User: What surface does this nanobody cover on its target, a sugar ABC transporter substrate-binding protein from Eggerthellaceae?

Target: MLSEWTLIDEVAAGTPTPGGGAAAAYVGALGSALNSMVGNLTVGKKSYVDVEDQVKECLSQLQRVREELLALSKKDSEAFAPLAACYKMPRATEEEKAQRTKAMQKALIDAIEVPLSIMKACARVIDLSDFMAHNGSKMALSDVATGVSFAKGALKGAALNIFVNAKMLEDRKLAKRYTDETECLIIEWGKRADDIYVFVLEGLR

Starting nanobody: EVQLVESGGGVVQPGGSLRLSCVASRIDLEFRIMAWYRQTPGNQRDWLATILIFETKFYADSVKGRFTVSRDNAKNTVYLQMNSLRPEDTALYYCRDSNGNYWGQGTLVTVSS

Backbone model:
Amino acid sequence: MLSEWTLIDEVAAGTPTPGGGAAAAYVGALGSALNSMVGNLTVGKKSYVDVEDQVKECLSQLQRVREELLALSKKDSEAFAPLAACYKMPRATEEEKAQRTKAMQKALIDAIEVPLSIMKACARVIDLSDFMAHNGSKMALSDVATGVSFAKGALKGAALNIFVNAKMLEDRKLAKRYTDETECLIIEWGKRADDIYVFVLEGLR
Amino acid sequence: EVQLVESGGGVVQPGGSLRLSCVASRIDLEFRIMAWYRQTPGNQRDWLATILIFETKFYADSVKGRFTVSRDNAKNTVYLQMNSLRPEDTALYYCRDSNGNYWGQGTLVTVSS
């Protein structure tokens, strides 16, 4: 059984993890993999000799961000357990309530930071896709557009738990900082992904 | 039509630093993949660094950790910050618009003890 099929079944199950963040990270990793395929189809081709070293550097960075996204998929699932445990903590006394609140606020920050890292890694995939769209093998450019569409979807999917968890933060300045950064990432990198997609699509028409 | 003009070359001692500039006209660098190359007499141009449209930068192994590429879109300019310079960095340095395959005329860097 392939491990990616196991992840899909686990996401589909009636369990709280792996969830949308873990799935988003995996989809972002597929976006990186598609761009890597294009780069690997470009290296060694005579007509691309002038960009070959740059394509190899792009492939190296695609590999690193793919590995990062796969690790983040696991970390997203792992961040759920401490948060879930906080809901079961005793709250009968003021001391118990204070300990529960402190544990919950820490768990919320951790549960926000992972999907934020997923979003930033997806943004790096989109930036690398721009290079591949202009310098990769023309015969495979549709896979660049497919990959950038995946990275955009993954970025937006990862964002949702940031908004959910930021509502529960007591530090409202920190919550606003998280939600403002998240909104900026969605808008900026959504536009960049769309521009790359249109560039490739116009060349196919 | 498109013009790329490098500047900031000069003579520097080993271990020194220089910042090269590449100013563009008739293209908007904001939407261009820009690169730096260098060339010694009798040799092909060597790729050094590439800066993508936004945040991503690539470096050749020979300059990683010593050179930094950056851009200022408001000035339509790309920079190459060169630190810890060595005699083997002596070359004519070029910027390139990778999208349109345009090259500048180059700026000379000499690193001599």

Model: It covers a helical face where charged and polar side chains surround target L128, F131 and W189. Numbering runs sequentially along each chain, without an antibody scheme. All structures and outcomes here are computed predictions, with no laboratory measurement behind them.

User: Binder T50, in CDR2, hydrogen-bonds to target Q54. What does T50F do?

Model: Computed binding goes down sharply, and no reliable pose emerges. Phenylalanine cannot supply that bond and may be too bulky.

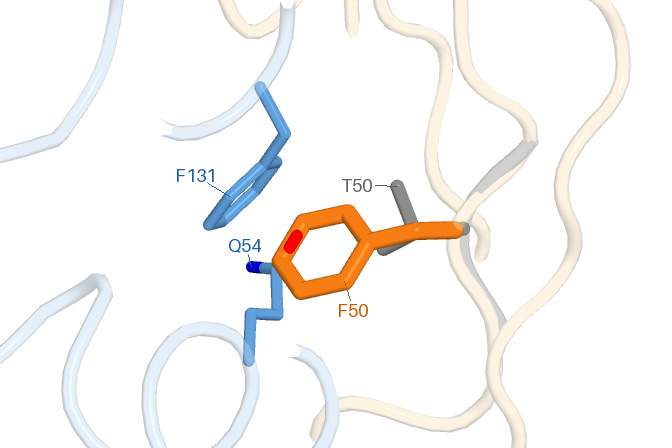
T50F laid onto the earlier pose near target Q54 and F131, with the old side chain gray, the new orange and target residues blue. Each close-up shows one of several predicted models, with close polar atoms joined by dashes; some don't hold up in repeat predictions, and the text doesn't count them.

User: And T50L, replacing the same Q54 partner?

Model: Predicted affinity again decreases greatly, with the pose uncertain. Both replacements are larger and lack a hydroxyl, suggesting a need for something small and polar.

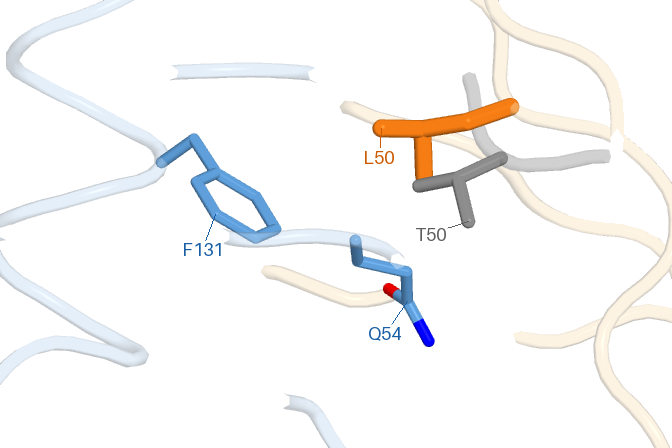
T50L with target Q54 and F131.

User: Binder I33 in CDR1 touches target F131. In CDR2, L52 touches D127, L128 and F131, and K57's backbone bonds to Q61. What about I33L/L52I/K57D?

Model: Computed binding goes far down, leaving no trustworthy pose. Altered branching or the reversed charge could be responsible, but this design cannot separate them.

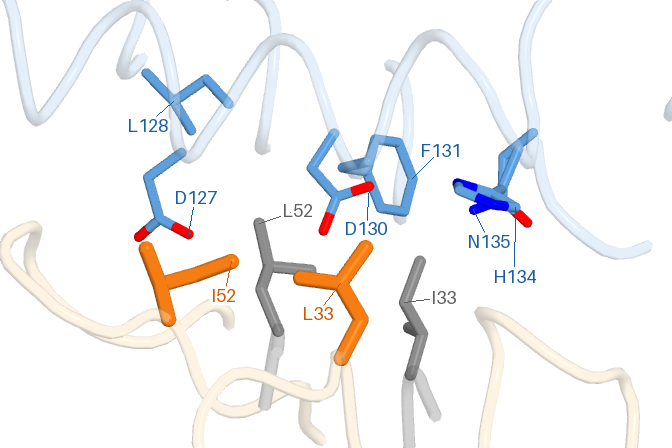
I33L/L52I with target D127, L128 and F131.

User: Binder T56 in CDR2 hydrogen-bonds to target D127 and rests on L128. How does T56R fare?

Model: There is a large decrease in predicted affinity, and the binder's placement becomes uncertain. Arginine could in principle pair with D127, but a long, charged chain probably fits poorly beside L128.

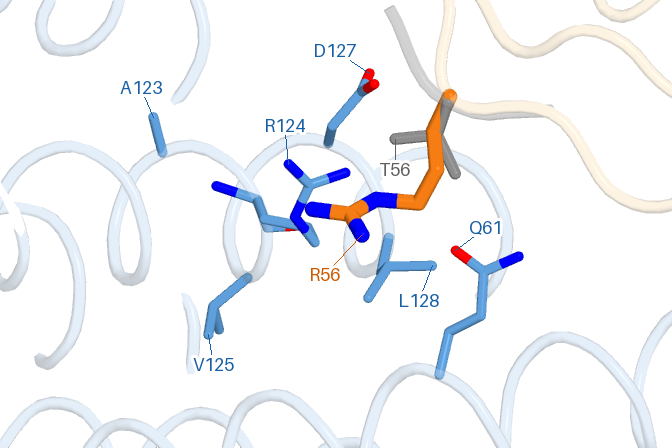
T56R laid onto the earlier pose near target R124, D127 and L128.

User: Binder N99 in CDR3 only grazes target H134. What happens with N99H?

Model: Computed binding goes up, making this the baseline. H99 lies against H134, and its ring likely offers more contact surface than the amide.

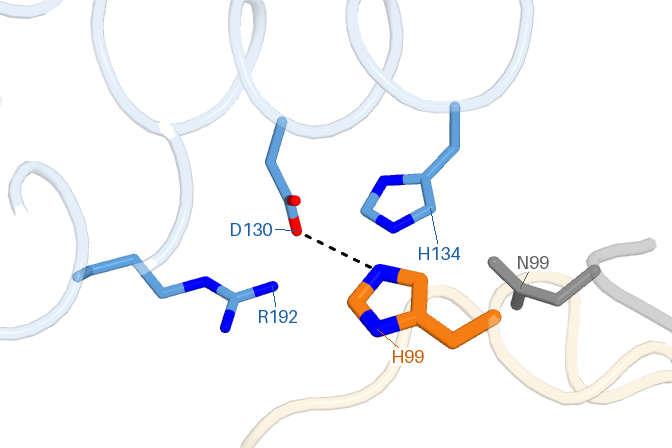
N99H with target D130 and H134.

User: In that baseline, binder F54 in CDR2 leans on target W189. What about F54L?

Model: Predicted affinity increases, and the mutation is kept. L54 contacts A123, R124, D127 and W189, and its backbone bonds to D127. Binder T56 loses its D127 bond but reaches Q61, while L52 leaves F131 and W47 leaves E57. The smaller leucine seems to settle better between the helices.

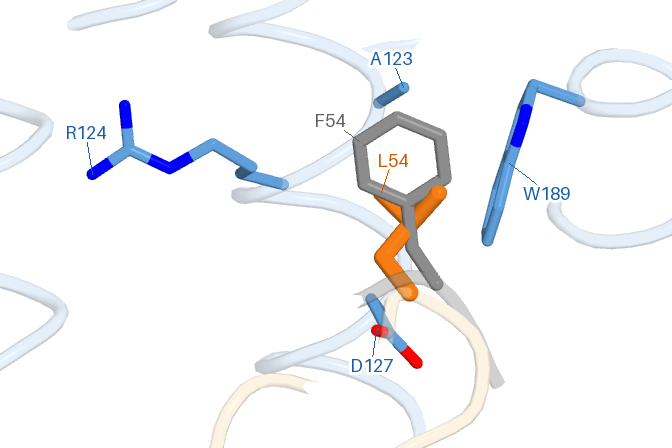
F54L with target A123, R124, D127 and W189.

User: Binder F58 in CDR2 spans target E57, C58, Q61, L128 and F131. And F58S?

Model: Computed binding goes down steeply. Serine retains only E57, and binder K64 loses its salt bridge to that residue. New hydrogen bonds from binder Y37 and R96 apparently cannot replace the ring's hydrophobic packing.

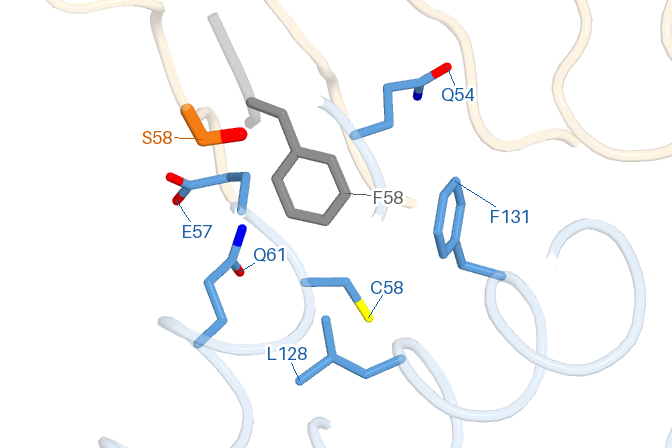
F58S with target E57, C58, Q61, L128 and F131.

User: Binder T56 now rests on target Q61. What does T56I do?

Model: This design increases predicted affinity and becomes the baseline. I56 touches Q61, R124, D127 and L128. Isoleucine keeps threonine's branching and adds nonpolar surface, which probably suits L128 and the carbon stems of its neighbors.

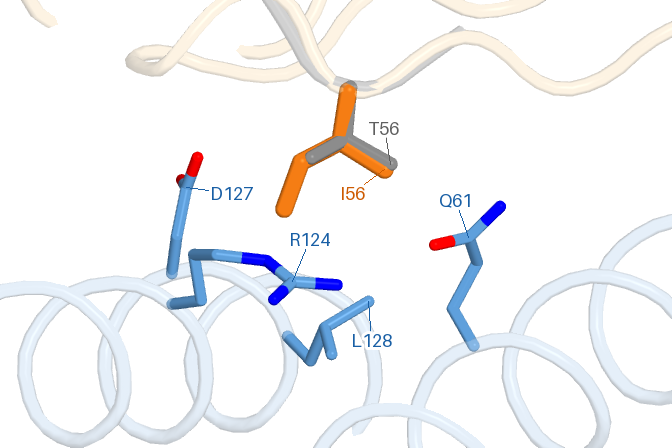
T56I with target Q61, R124, D127 and L128.

User: With I56 against those four target residues, how about I56Q?

Model: Computed binding goes down by a wide margin. Q56 hydrogen-bonds to D127 and the R124 backbone and still touches L128, but leaves Q61, which bonds to binder K57's backbone. Together with the arginine result, this suggests compact nonpolar packing matters more here than polar partners.

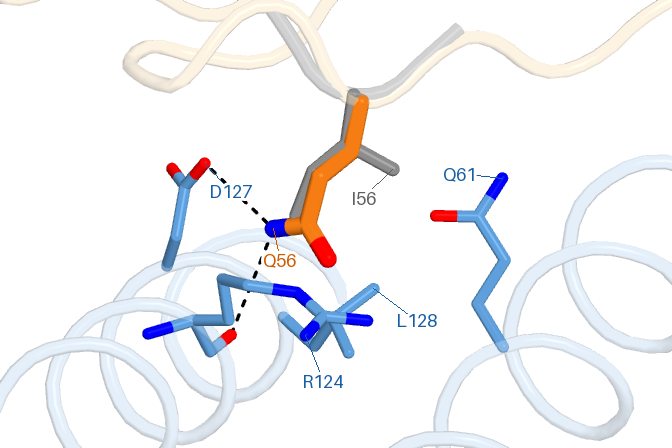
I56Q with target Q61, R124, D127 and L128.

User: Binder F31 in CDR1 touches target R192. I53 in CDR2 touches W189 and R192, its backbone bonding to D127. S98 in CDR3 has no consistent partner. What about F31P/I53V/S98Q?

Model: Predicted affinity increases, and all three enter the baseline. P31 merely brushes D130 and R192, V53 preserves the isoleucine's contacts, and Q98 hydrogen-bonds to target Q54. That bond may help, but no mutation can be credited alone.

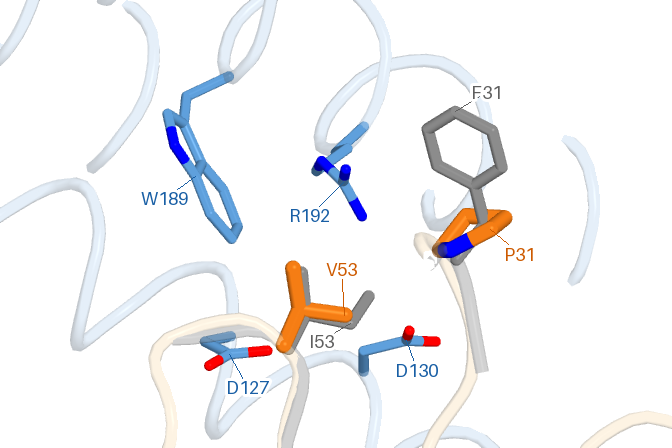
F31P/I53V with target D127, D130, W189 and R192.

User: Given P31's faint contact with target D130 and R192, what does P31N do?

Model: Computed binding holds about level, so proline stays. N31 only skims E188 and R192, suggesting that neither side chain contributes much.

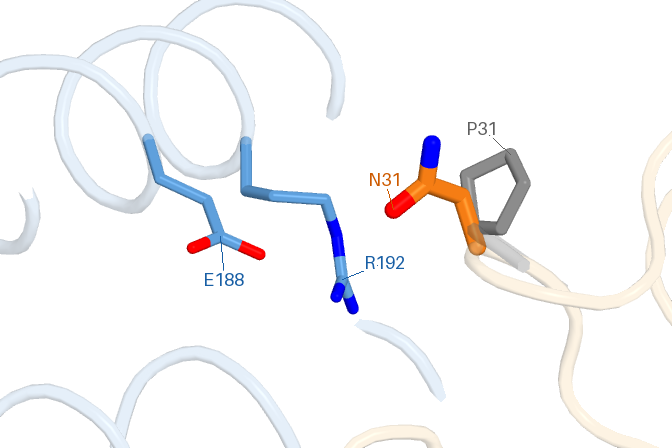
P31N with target E188 and R192.

User: Binder L54 sits against target A123, R124, D127 and W189. Y59 in CDR2 grazes E57, and H99 touches H134 and now bonds to D130. And L54K/Y59H/H99L?

Model: Predicted affinity decreases heavily. K54 gains a salt bridge to E188 and keeps W189 but abandons its other partners. H59 still grazes E57, and L99 retains only H134. Binder V53 also loses its D127 bond, and I56 its Q61 contact. Loosening around D127 is a plausible cause, though the mutations' shares are unknown.

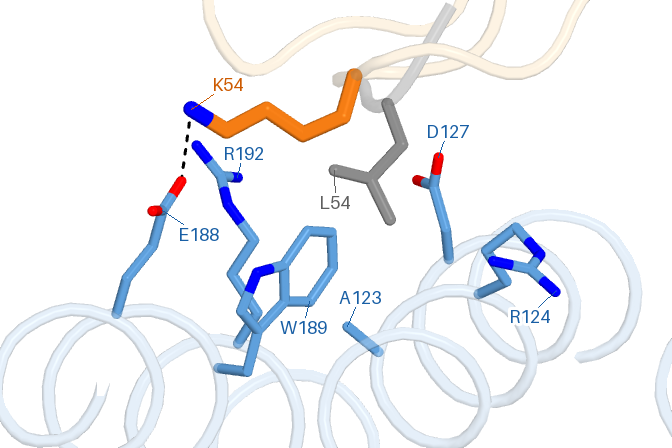
L54K with target D127, E188 and W189.

User: Binder E30 in CDR1 forms a salt bridge with target R192 but lies near the like-charged E188. What about E30R?

Model: Predicted affinity is essentially unchanged, and the baseline stands. R30 hardly reaches R192. Losing an attraction and a repulsion together may cancel out.

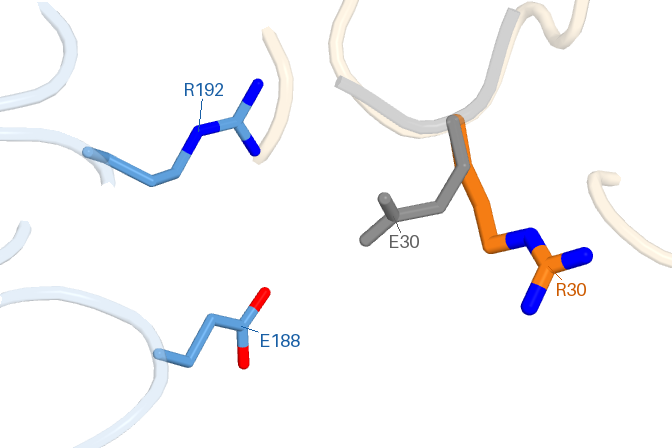
E30R with target E188 and R192.

User: Binder Y59 makes little contact with target E57. How does Y59L fare?

Model: Computed binding stays about the same, so tyrosine remains. L59 bonds to E57 through its backbone, binder D61 approaches that like charge, and H99 switches its hydrogen bond from D130 to H134. The side chain at 59 seems to matter little.

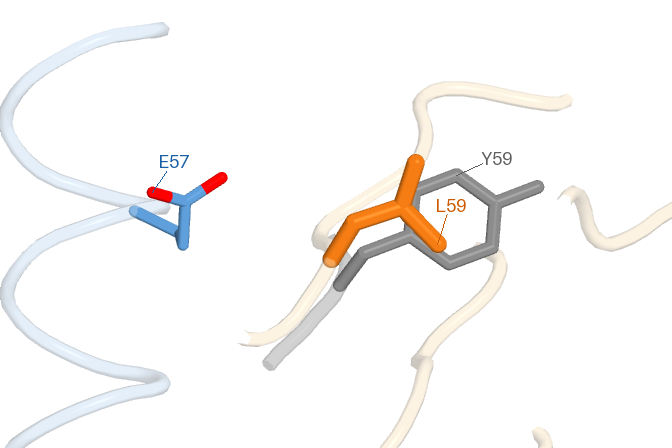
Y59L with target E57.

User: Binder T50 bonds to target Q54, L52 touches D127 and L128, and V53 meets D127, W189 and R192. What about T50V/L52R/V53I?

Model: Computed binding goes down drastically, with no dependable pose. Earlier baselines accommodated I53, so the missing hydroxyl or the charge beside L128 is more suspect, though neither is isolated.

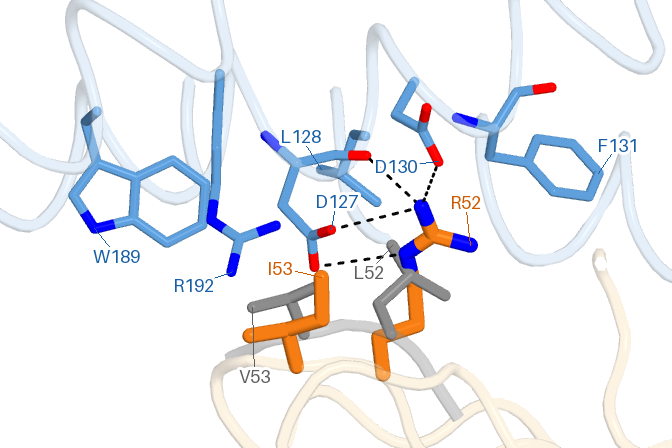
L52R/V53I with target D127, L128, W189 and R192.

User: And L52V alone, at that contact with target D127 and L128?

Model: The decrease in predicted affinity is large. V52 keeps D127 but loses L128, so valine is probably too short to complete the hydrophobic contact.

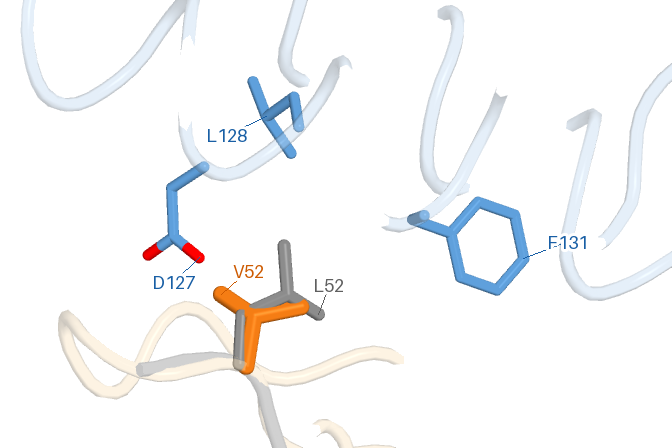
L52V with target D127, L128 and F131.

User: Binder F58 still covers target E57, C58, Q61, L128 and F131. What does F58Y do?

Model: Computed binding goes down. Y58 keeps every partner, so its contacts do not explain the loss. Burying a hydroxyl may be costly, and binder D61 also moves near the like-charged E57.

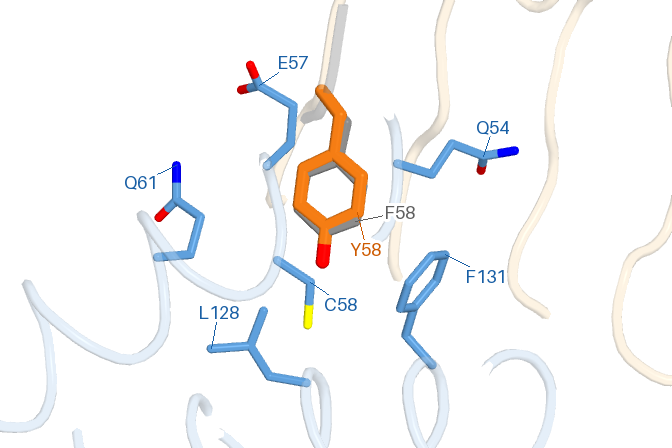
F58Y with target C58, Q61, L128 and F131.

User: Binder L54 touches target A123, R124, D127 and W189, with a backbone bond to D127. What about L54Y?

Model: Predicted affinity decreases. Y54 keeps those contacts, but binder I56 loses Q61, K57's backbone bonds to it, and D61 nears E57. Since phenylalanine also trails leucine, an aromatic ring may be too bulky here.

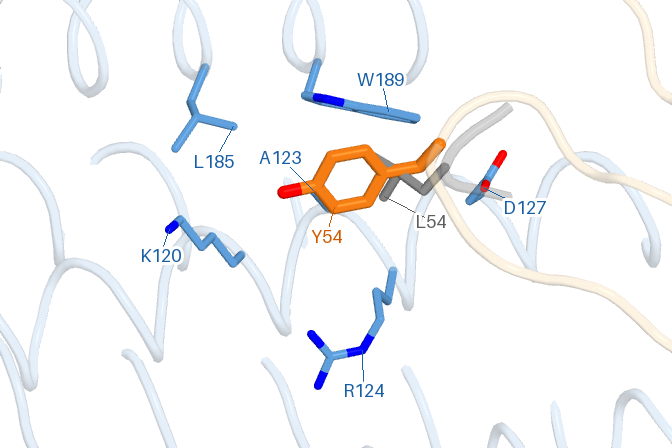
L54Y with target A123, R124, D127 and W189.

User: Which design comes out best, and what does this target want?

Model: The best carries F31P/I53V/F54L/T56I/S98Q/N99H, with a confidently modelled interface and predicted affinity far above the start.

Final nanobody: EVQLVESGGGVVQPGGSLRLSCVASRIDLEPRIMAWYRQTPGNQRDWLATILVLEIKFYADSVKGRFTVSRDNAKNTVYLQMNSLRPEDTALYYCRDQHGNYWGQGTLVTVSS

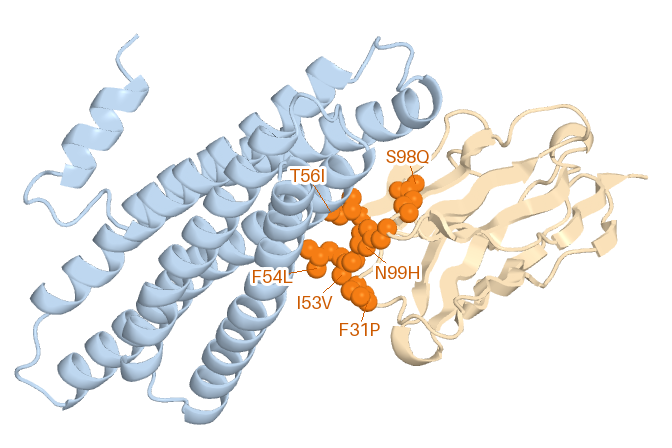
The final complex, with the target pale blue, the binder pale orange and the changed side chains as orange spheres.

The predictions favor a closely fitted, nonpolar CDR2. Binder L52, I56 and F58 converge on target L128, with F58 also covering F131, while L54 fits against A123, R124 and W189. The backbones of binder V53 and L54 bond to target D127.

Around this core, they favor small, polar T50 facing target Q54, which binder Y37 and Q98 also bond to, and histidine at 99 beside target D130 and H134. Binder positions 30, 31 and 59 tolerate the replacements tried.

The predictions disfavor bulky hydrophobic residues at binder position 50, shortening 52, aromatic rings at 54, long polar chains at 56, and removing the ring at 58 or adding a hydroxyl to it. Extra hydrogen bonds do not appear to compensate for lost packing in this core.